# Changing a minibinder against an Ecp2 domain protein

Our target is an Ecp2 effector protein domain-containing protein from Sordariomycetes.

Here is its sequence: MHASRTFTSIALALFGAQAANAWLLEFWGTQSNCAKQGNSAADNSAGGLSGDSNSCMMAYYDLKAMKVTEWDDKCTVKVYAGDSLDCRGEVIYEKTKEEAKDDGELADSEDGAYMCLTGLAGHPGPYYASYEC

And here is our starting minibinder: MEKEISEEEIVELIKKHAKRFDEEHEKGVKLVLKVLKKHYSDEDLLEAFEFLLEYSEKYGLKEAYELLKKYFSEEKSEIAKKVYKLLQMVLNN

Predicted complex (target, then binder):
Amino acid sequence: MHASRTFTSIALALFGAQAANAWLLEFWGTQSNCAKQGNSAADNSAGGLSGDSNSCMMAYYDLKAMKVTEWDDKCTVKVYAGDSLDCRGEVIYEKTKEEAKDDGELADSEDGAYMCLTGLAGHPGPYYASYEC
Amino acid sequence: MEKEISEEEIVELIKKHAKRFDEEHEKGVKLVLKVLKKHYSDEDLLEAFEFLLEYSEKYGLKEAYELLKKYFSEEKSEIAKKVYKLLQMVLNN
């Protein structure tokens, strides 16, 4: 009984149903906003534990909007584009959460701060991203 | 010729394993393959795709990748990493 409840809580946290203390990047190549409209699930997503870096993840083939959820204060989000792979292309975005707020890029939510970034289009793909803490 | 593989052959291989594979995924995969082929042989690319796709059916993509890293050289592990990132997106629709 006691162990069963513990495993259930751990499993839910590991499979990402809980947003607390976990960052998430969501990518859209097919729409220029993060707001859900009909079947508006992200074209791709990647996440991690709070404070954990990811030095390179694939974003999408094209990138028109990116949503950052539970953005850790000390961590930088970078986006790479161009005729290159694995975060070796041109850096087209590089900001901390505070820098993004200062530039007017933050949209808030009750569940935590998140950001919808829409000025990413216009570069040759594919796109990659890093979350650097 | 005999060991070269077209972008279309890799796309068809992915389609066999993906639950959803639309025109945008096909265009995007071909874009990534064009870049990959600048740096890696078709033989090495096919090996990575086949291993990861076949193993992911039984064990999941992440476990397939971790197993591949144990058996492949560091050079081939770099190829596998790039293929893995693409497949994470394509197979997780």

Every structure and binding outcome we discuss is computed rather than measured.

## Methionine in place of Leu86

When you put methionine in place of the binder's Leu86, predicted affinity falls sharply. Leucine rests against the target's Met58 and Tyr61, whereas the mutant has no reliable binding position. Both side chains are hydrophobic, so shape probably matters here.

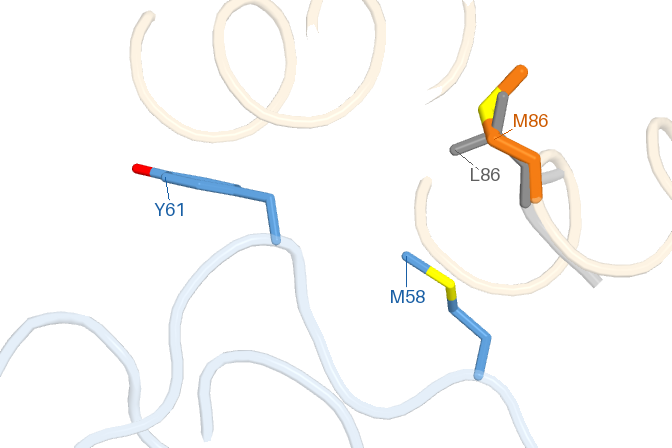
Methionine (orange) in place of binder Leu86 (gray), with target Met58 and Tyr61 (blue). The close-ups each come from a single predicted structure, whose polar contacts are dashed; only those that persist from model to model count as bonds in the text.

## Glutamate in place of Lys38, leucine in place of Lys82

Upon these changes, the complex is predicted to form far less readily. Binder Lys38 makes a salt bridge to target Asp83, and binder Lys82 lies against target Leu85 and Asp86. The mutant cannot be placed confidently; perhaps glutamate repels Asp83.

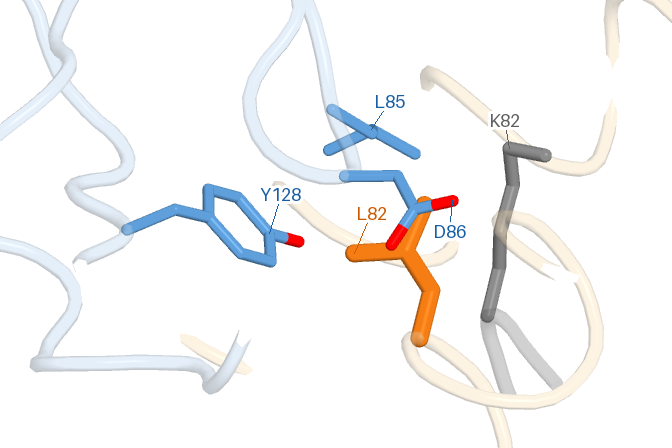
Leucine in place of binder Lys82, overlaid on the parent's pose, with target Leu85, Asp86 and Tyr128.

## Threonine in place of Gly28, isoleucine in place of Met89

With this pair, affinity will probably decrease steeply. Binder Gly28 grazes target Tyr61, while binder Met89 nestles among target Asn44, Met58, Tyr60 and Tyr61. No convincing complex emerges. Both newcomers branch near the backbone, which may crowd this patch.

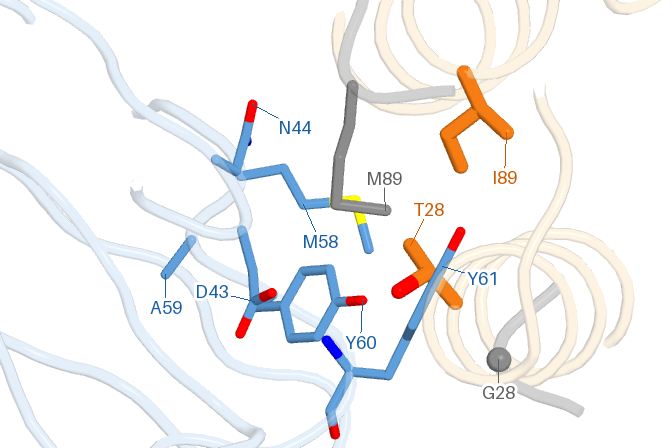
Binder Thr28 and Ile89, overlaid on the parent's pose, with target Asn44, Met58, Tyr60 and Tyr61.

## Tyrosine in place of Gly28, glutamine in place of Leu31

The verdict here: probable severe impairment. Binder Leu31 covers target Gly125 and Pro126, and the mutant's placement is uncertain. A ring may not fit where glycine sits, or glutamine may cover that loop poorly.

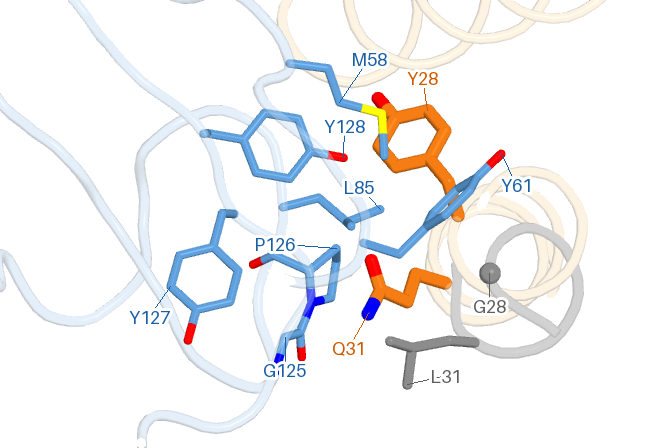
Binder Tyr28 and Gln31, overlaid on the parent's pose, with target Tyr61, Gly125 and Pro126.

## Tyrosine in place of Lys82, aspartate in place of Leu86

Versus the parent sequence, this mutant is predicted to bind far worse. It finds no dependable pose. Burying a charge against target Met58 and Tyr61 is probably costly, though tyrosine, near target Leu85, may contribute.

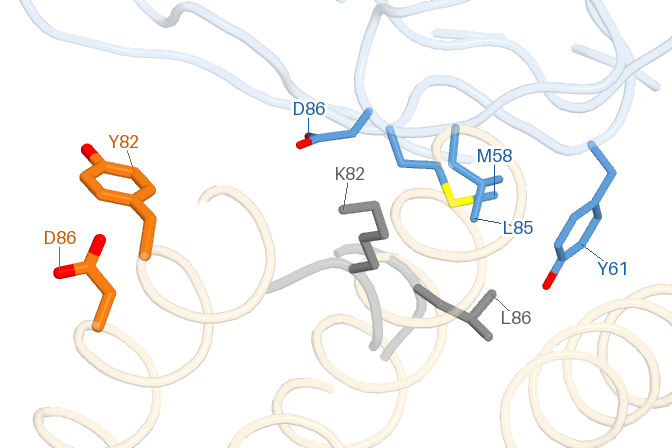
Binder Tyr82 and Asp86, overlaid on the parent's pose, with target Met58, Tyr61, Leu85 and Asp86.

## Tyrosine in place of Leu31, histidine in place of Lys85

When you put these in, expected affinity plunges. Binder Lys85 hydrogen-bonds to the target's Cys56 backbone and pairs with its Asp86. Histidine, shorter and mostly neutral, probably cannot do both, but without a trustworthy structure, tyrosine remains a suspect too.

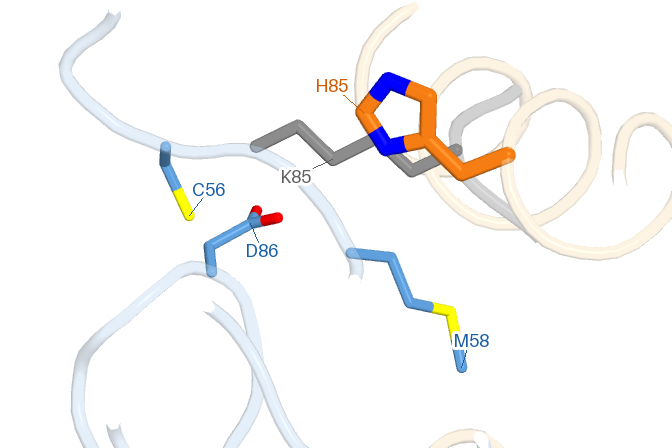
Histidine in place of binder Lys85, with target Cys56, Met58 and Asp86.

## Isoleucine in place of Val29

Upon this change, the complex is predicted to form more readily. Valine and the larger isoleucine both just brush target Tyr61, so the contacts don't explain the gain. This mutant becomes our parent sequence.

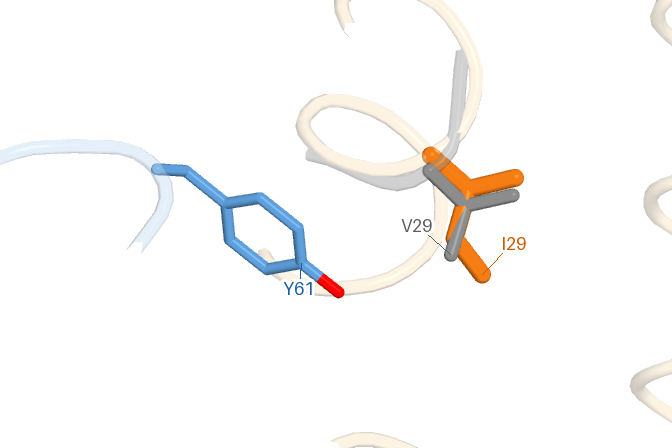
Isoleucine in place of binder Val29, with target Tyr61.

## Histidine in place of Lys82, leucine in place of Met89

With these changes, affinity will probably increase. Each position keeps its target partners: Leu85 and Asp86 for histidine, and Asn44, Met58, Tyr60 and Tyr61 for leucine.

Around them, things shift. Binder Glu24 gains target Thr30, binder Lys85 takes over target Met58 from binder Leu86, and binder Leu31 leaves target Pro126. The surfaces may fit better, but we cannot credit either change alone. We carry both forward.

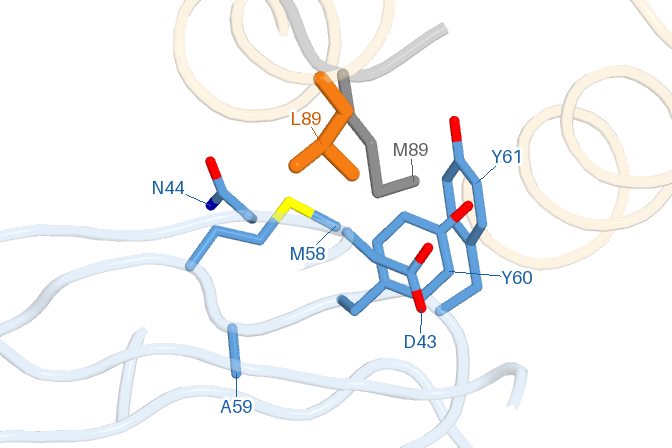
Leucine in place of binder Met89, with target Asn44, Met58, Tyr60 and Tyr61.

## Histidine in place of Leu31, methionine in place of Leu89

The effect on binding: probable heavy impairment. In the parent sequence, Leu31 touches target Tyr61 and Gly125, and Leu89 fills the patch around target Met58. The mutant has no clear docking position to tell us which change matters.

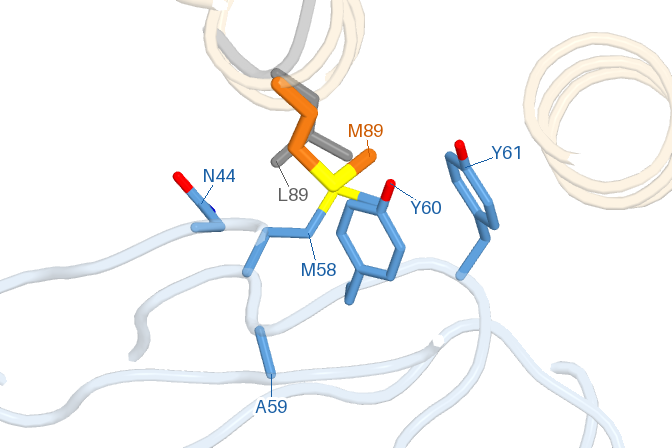
Methionine in place of binder Leu89, with target Asn44, Met58, Tyr60 and Tyr61.

## Histidine in place of Leu31, arginine in place of Leu68

Versus the parent sequence, this mutant is predicted to bind better. Histidine gives up target Tyr61, keeps Gly125 and hydrogen-bonds to Asp83, which loses its salt bridge to binder Lys38. Binder Ile29 now settles against target Tyr61, and binder Glu78 pairs with target Arg88.

Binder position 68 makes no lasting target contact before or after. The hydrogen bond, which leucine's side chain cannot offer, is a tempting explanation, but remember that the previous mutant carries the same histidine. Both changes join the parent sequence.

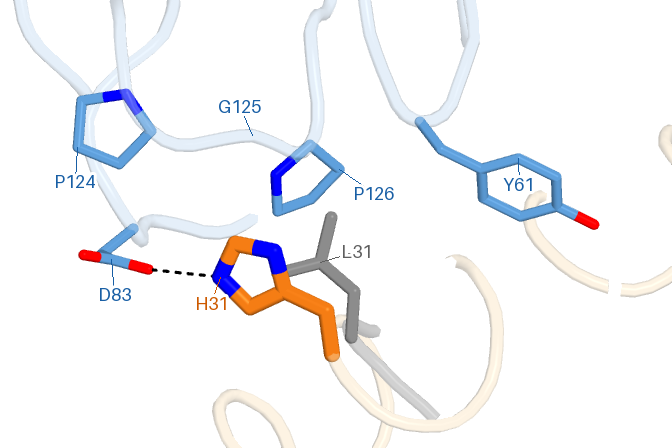
Histidine in place of binder Leu31, with target Tyr61, Asp83 and Gly125.

## Arginine in place of His25, phenylalanine in place of His39

When you put these into the binder, modelled affinity drops steeply. Binder His25 lies against target Tyr60 and Tyr61, hydrogen-bonding to the latter; arginine holds neither. Binder Lys85 also loses its bond to target Cys56. Phenylalanine turns a glancing touch on target Leu85 into real packing, apparently too little to compensate.

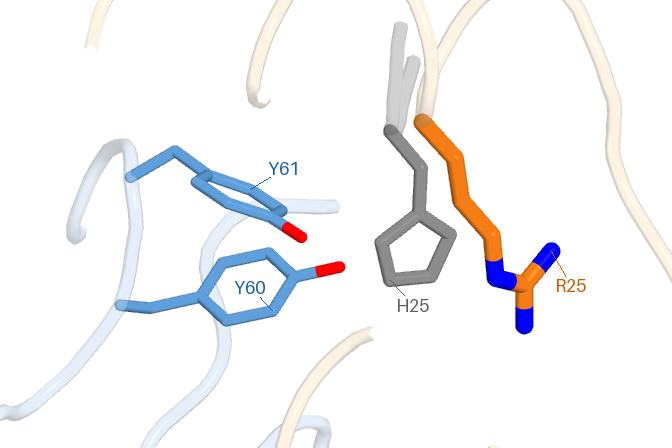
Arginine in place of binder His25, with target Tyr60 and Tyr61.

## Arginine in place of Gln88, methionine in place of Leu89

Upon these changes, the complex is expected to form much less readily. No reliable arrangement appears. Binder Gln88 only skims target Met58, so suspicion falls on methionine again. Yet the starting binder docks with methionine there, so any penalty probably depends on context.

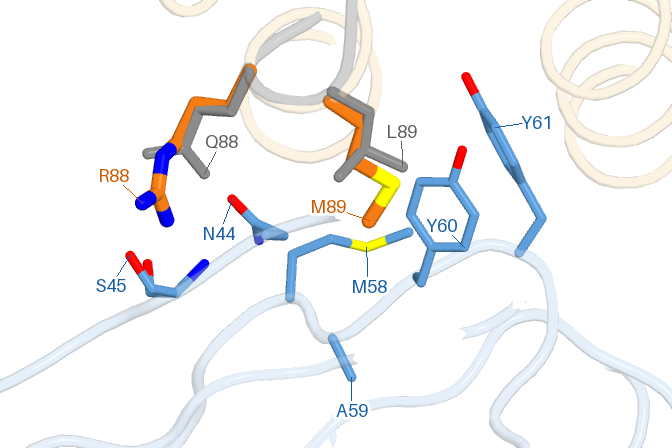
Binder Arg88 and Met89, overlaid on the parent's pose, with target Asn44, Ser45, Met58, Tyr60 and Tyr61.

## Arginine in place of both His25 and Gln88

With these arginines, affinity will probably decrease greatly. Binder Arg25 merely grazes target Asp43, Tyr60 and Tyr61, and binder Arg88 brushes target Ser45 instead of Met58. Binder Val35 loses target Ser84, and the bond to target Cys56 goes again. Histidine's compact ring seems to suit those tyrosines better than a long, charged chain.

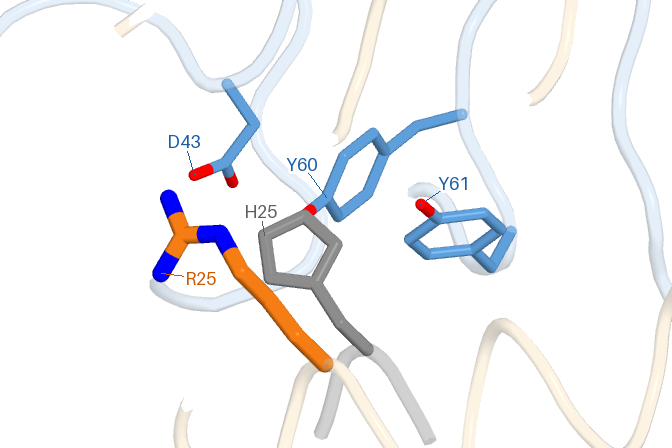
Arginine in place of binder His25, with target Asp43, Tyr60 and Tyr61.

## Leucine in place of Glu78, asparagine in place of Leu86

For this pair: probable major impairment. We get no credible pose. Leucine removes a negative charge near target Asp86 but cannot salt-bridge to target Arg88. Polar asparagine, meanwhile, may be a poor partner for target Tyr61.

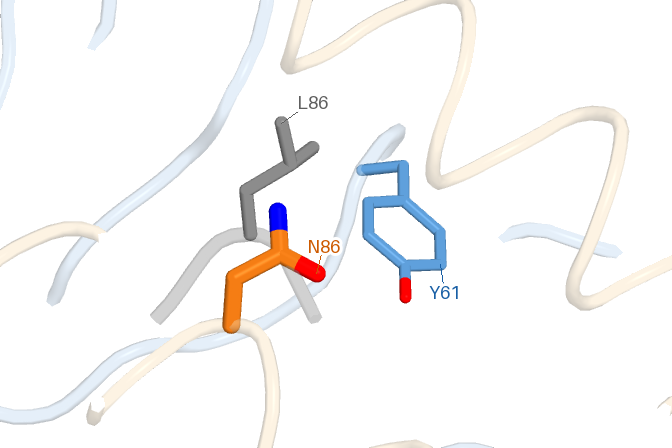
Asparagine in place of binder Leu86, with target Tyr61.

## Alanine in place of Lys81, phenylalanine in place of Leu89

Against the parent sequence, this mutant is computed to bind much worse. Alanine forfeits a salt bridge to target Asp86, while removing a positive charge near target Arg88. Phenylalanine keeps leucine's partners, yet binder His25 loses target Tyr60 and its hydrogen bond to Tyr61, and binder Lys85 loses its bond to target Cys56. The bigger ring may wedge the surfaces apart.

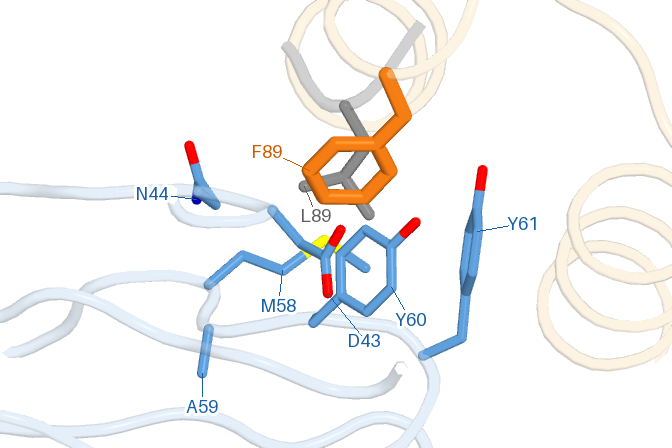
Phenylalanine in place of binder Leu89, with target Asn44, Met58, Tyr60 and Tyr61.

## Serine in place of Glu24, threonine in place of Val35

When you introduce these, predicted affinity falls a long way. Serine loses glutamate's contact with target Tyr60. Valine spans target Asp83, Ser84 and Leu85, while the more polar threonine keeps only Leu85. Lost packing seems to outweigh the restored bridge from binder Lys38 to target Asp83.

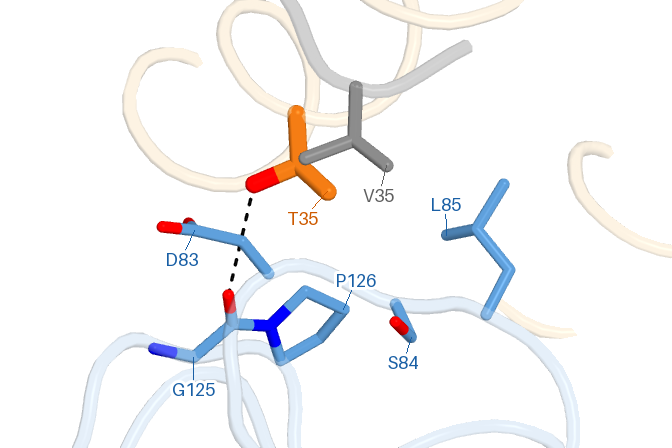
Threonine in place of binder Val35, with target Asp83, Ser84 and Leu85.

## Phenylalanine in place of both Leu36 and His82

Upon these changes, the complex is predicted to form about as readily. Both rings retain contact with target Leu85, and binder Phe82 keeps target Asp86, suggesting this loop tolerates bulk. Binder Lys38 regains target Asp83, and binder Glu78 no longer sits near target Asp86. The parent sequence stays.

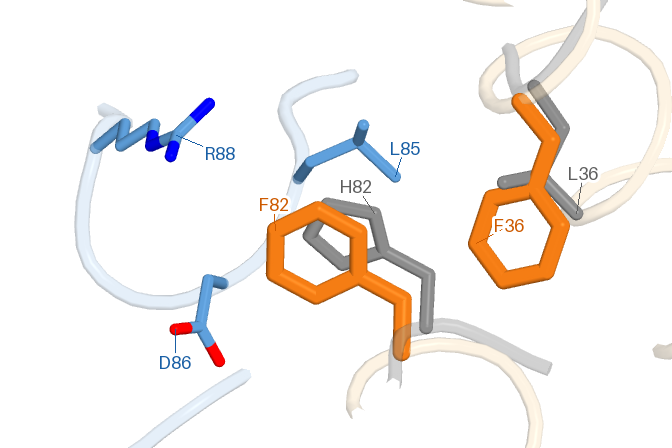
Binder Phe36 and Phe82, with target Leu85, Asp86 and Arg88.

## Alanine in place of Gly28, glutamine in place of Lys85

With this pair, affinity will probably decrease sharply. The binder's placement becomes uncertain. Neutral glutamine cannot reproduce lysine's salt bridge to target Asp86, and even alanine might crowd target Tyr61.

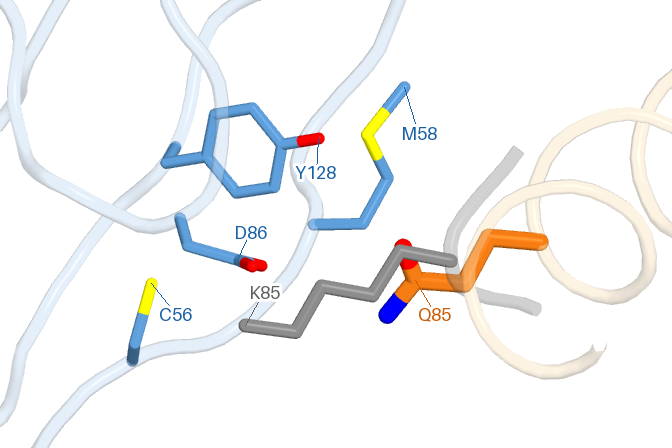
Glutamine in place of binder Lys85, with target Cys56, Met58, Asp86 and Tyr128.

## Valine in place of Leu86, phenylalanine in place of Leu89

The verdict: probable large impairment. The shorter valine scarcely reaches target Tyr61. Phenylalanine keeps its position's contacts, but binder His25 again loses target Tyr60 and the Tyr61 hydrogen bond, and binder His82 slips off target Asp86. Seeing His25 disturbed in both Phe89 mutants suggests that ring is too large.

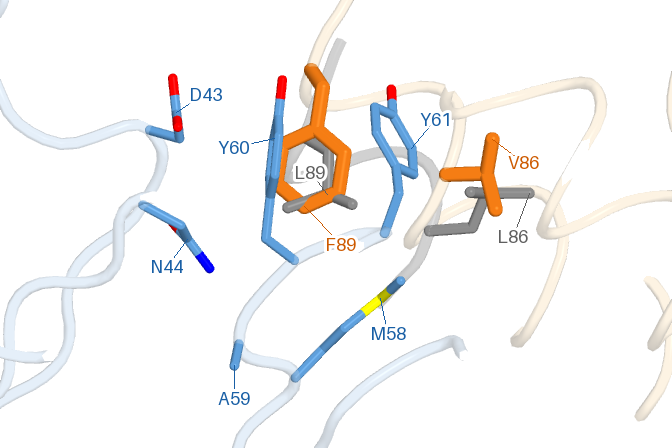
Binder Val86 and Phe89, with target Asn44, Met58, Tyr60 and Tyr61.

## What this target wants

Our best design carries Ile29, His31, Arg68, His82 and Leu89, and is predicted to bind far better than the start, with a confidently modelled interface.

Here is its sequence: MEKEISEEEIVELIKKHAKRFDEEHEKGIKHVLKVLKKHYSDEDLLEAFEFLLEYSEKYGLKEAYELRKKYFSEEKSEIAKHVYKLLQLVLNN

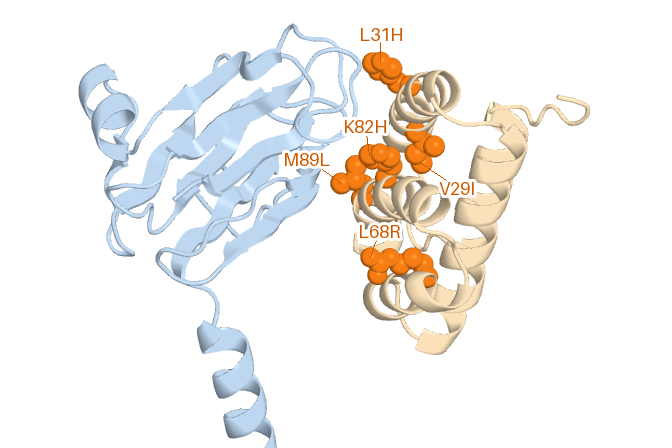
The whole final complex, target pale blue and binder pale orange, with changed side chains as orange spheres.

So what should you take away? The predictions favor a binder whose second and fifth helices fit closely around target Met58, Tyr60 and Tyr61. On the binder, that means leucines at 86 and 89, isoleucine at 29, a hydrogen-bonding histidine at 25, and enough reach at 24.

Along the target's loop from Asp83 to Arg88, they favor packing from binder Val35 and Leu36, a hydrogen bond from binder His31, and complementary charges at binder Glu78, Lys81 and Lys85, the last also holding the target's Cys56 backbone. Binder positions 36 and 82 accept aromatic rings.

They argue against giving the binder anything larger than glycine at 28, arginine at 25, threonine at 35, phenylalanine at 89, or a neutral residue at 85. Most of that evidence comes from paired changes, so hold it loosely. The cleanest predictions are the single ones: isoleucine in place of Val29 helps, and even a change as mild as methionine in place of Leu86 costs a great deal.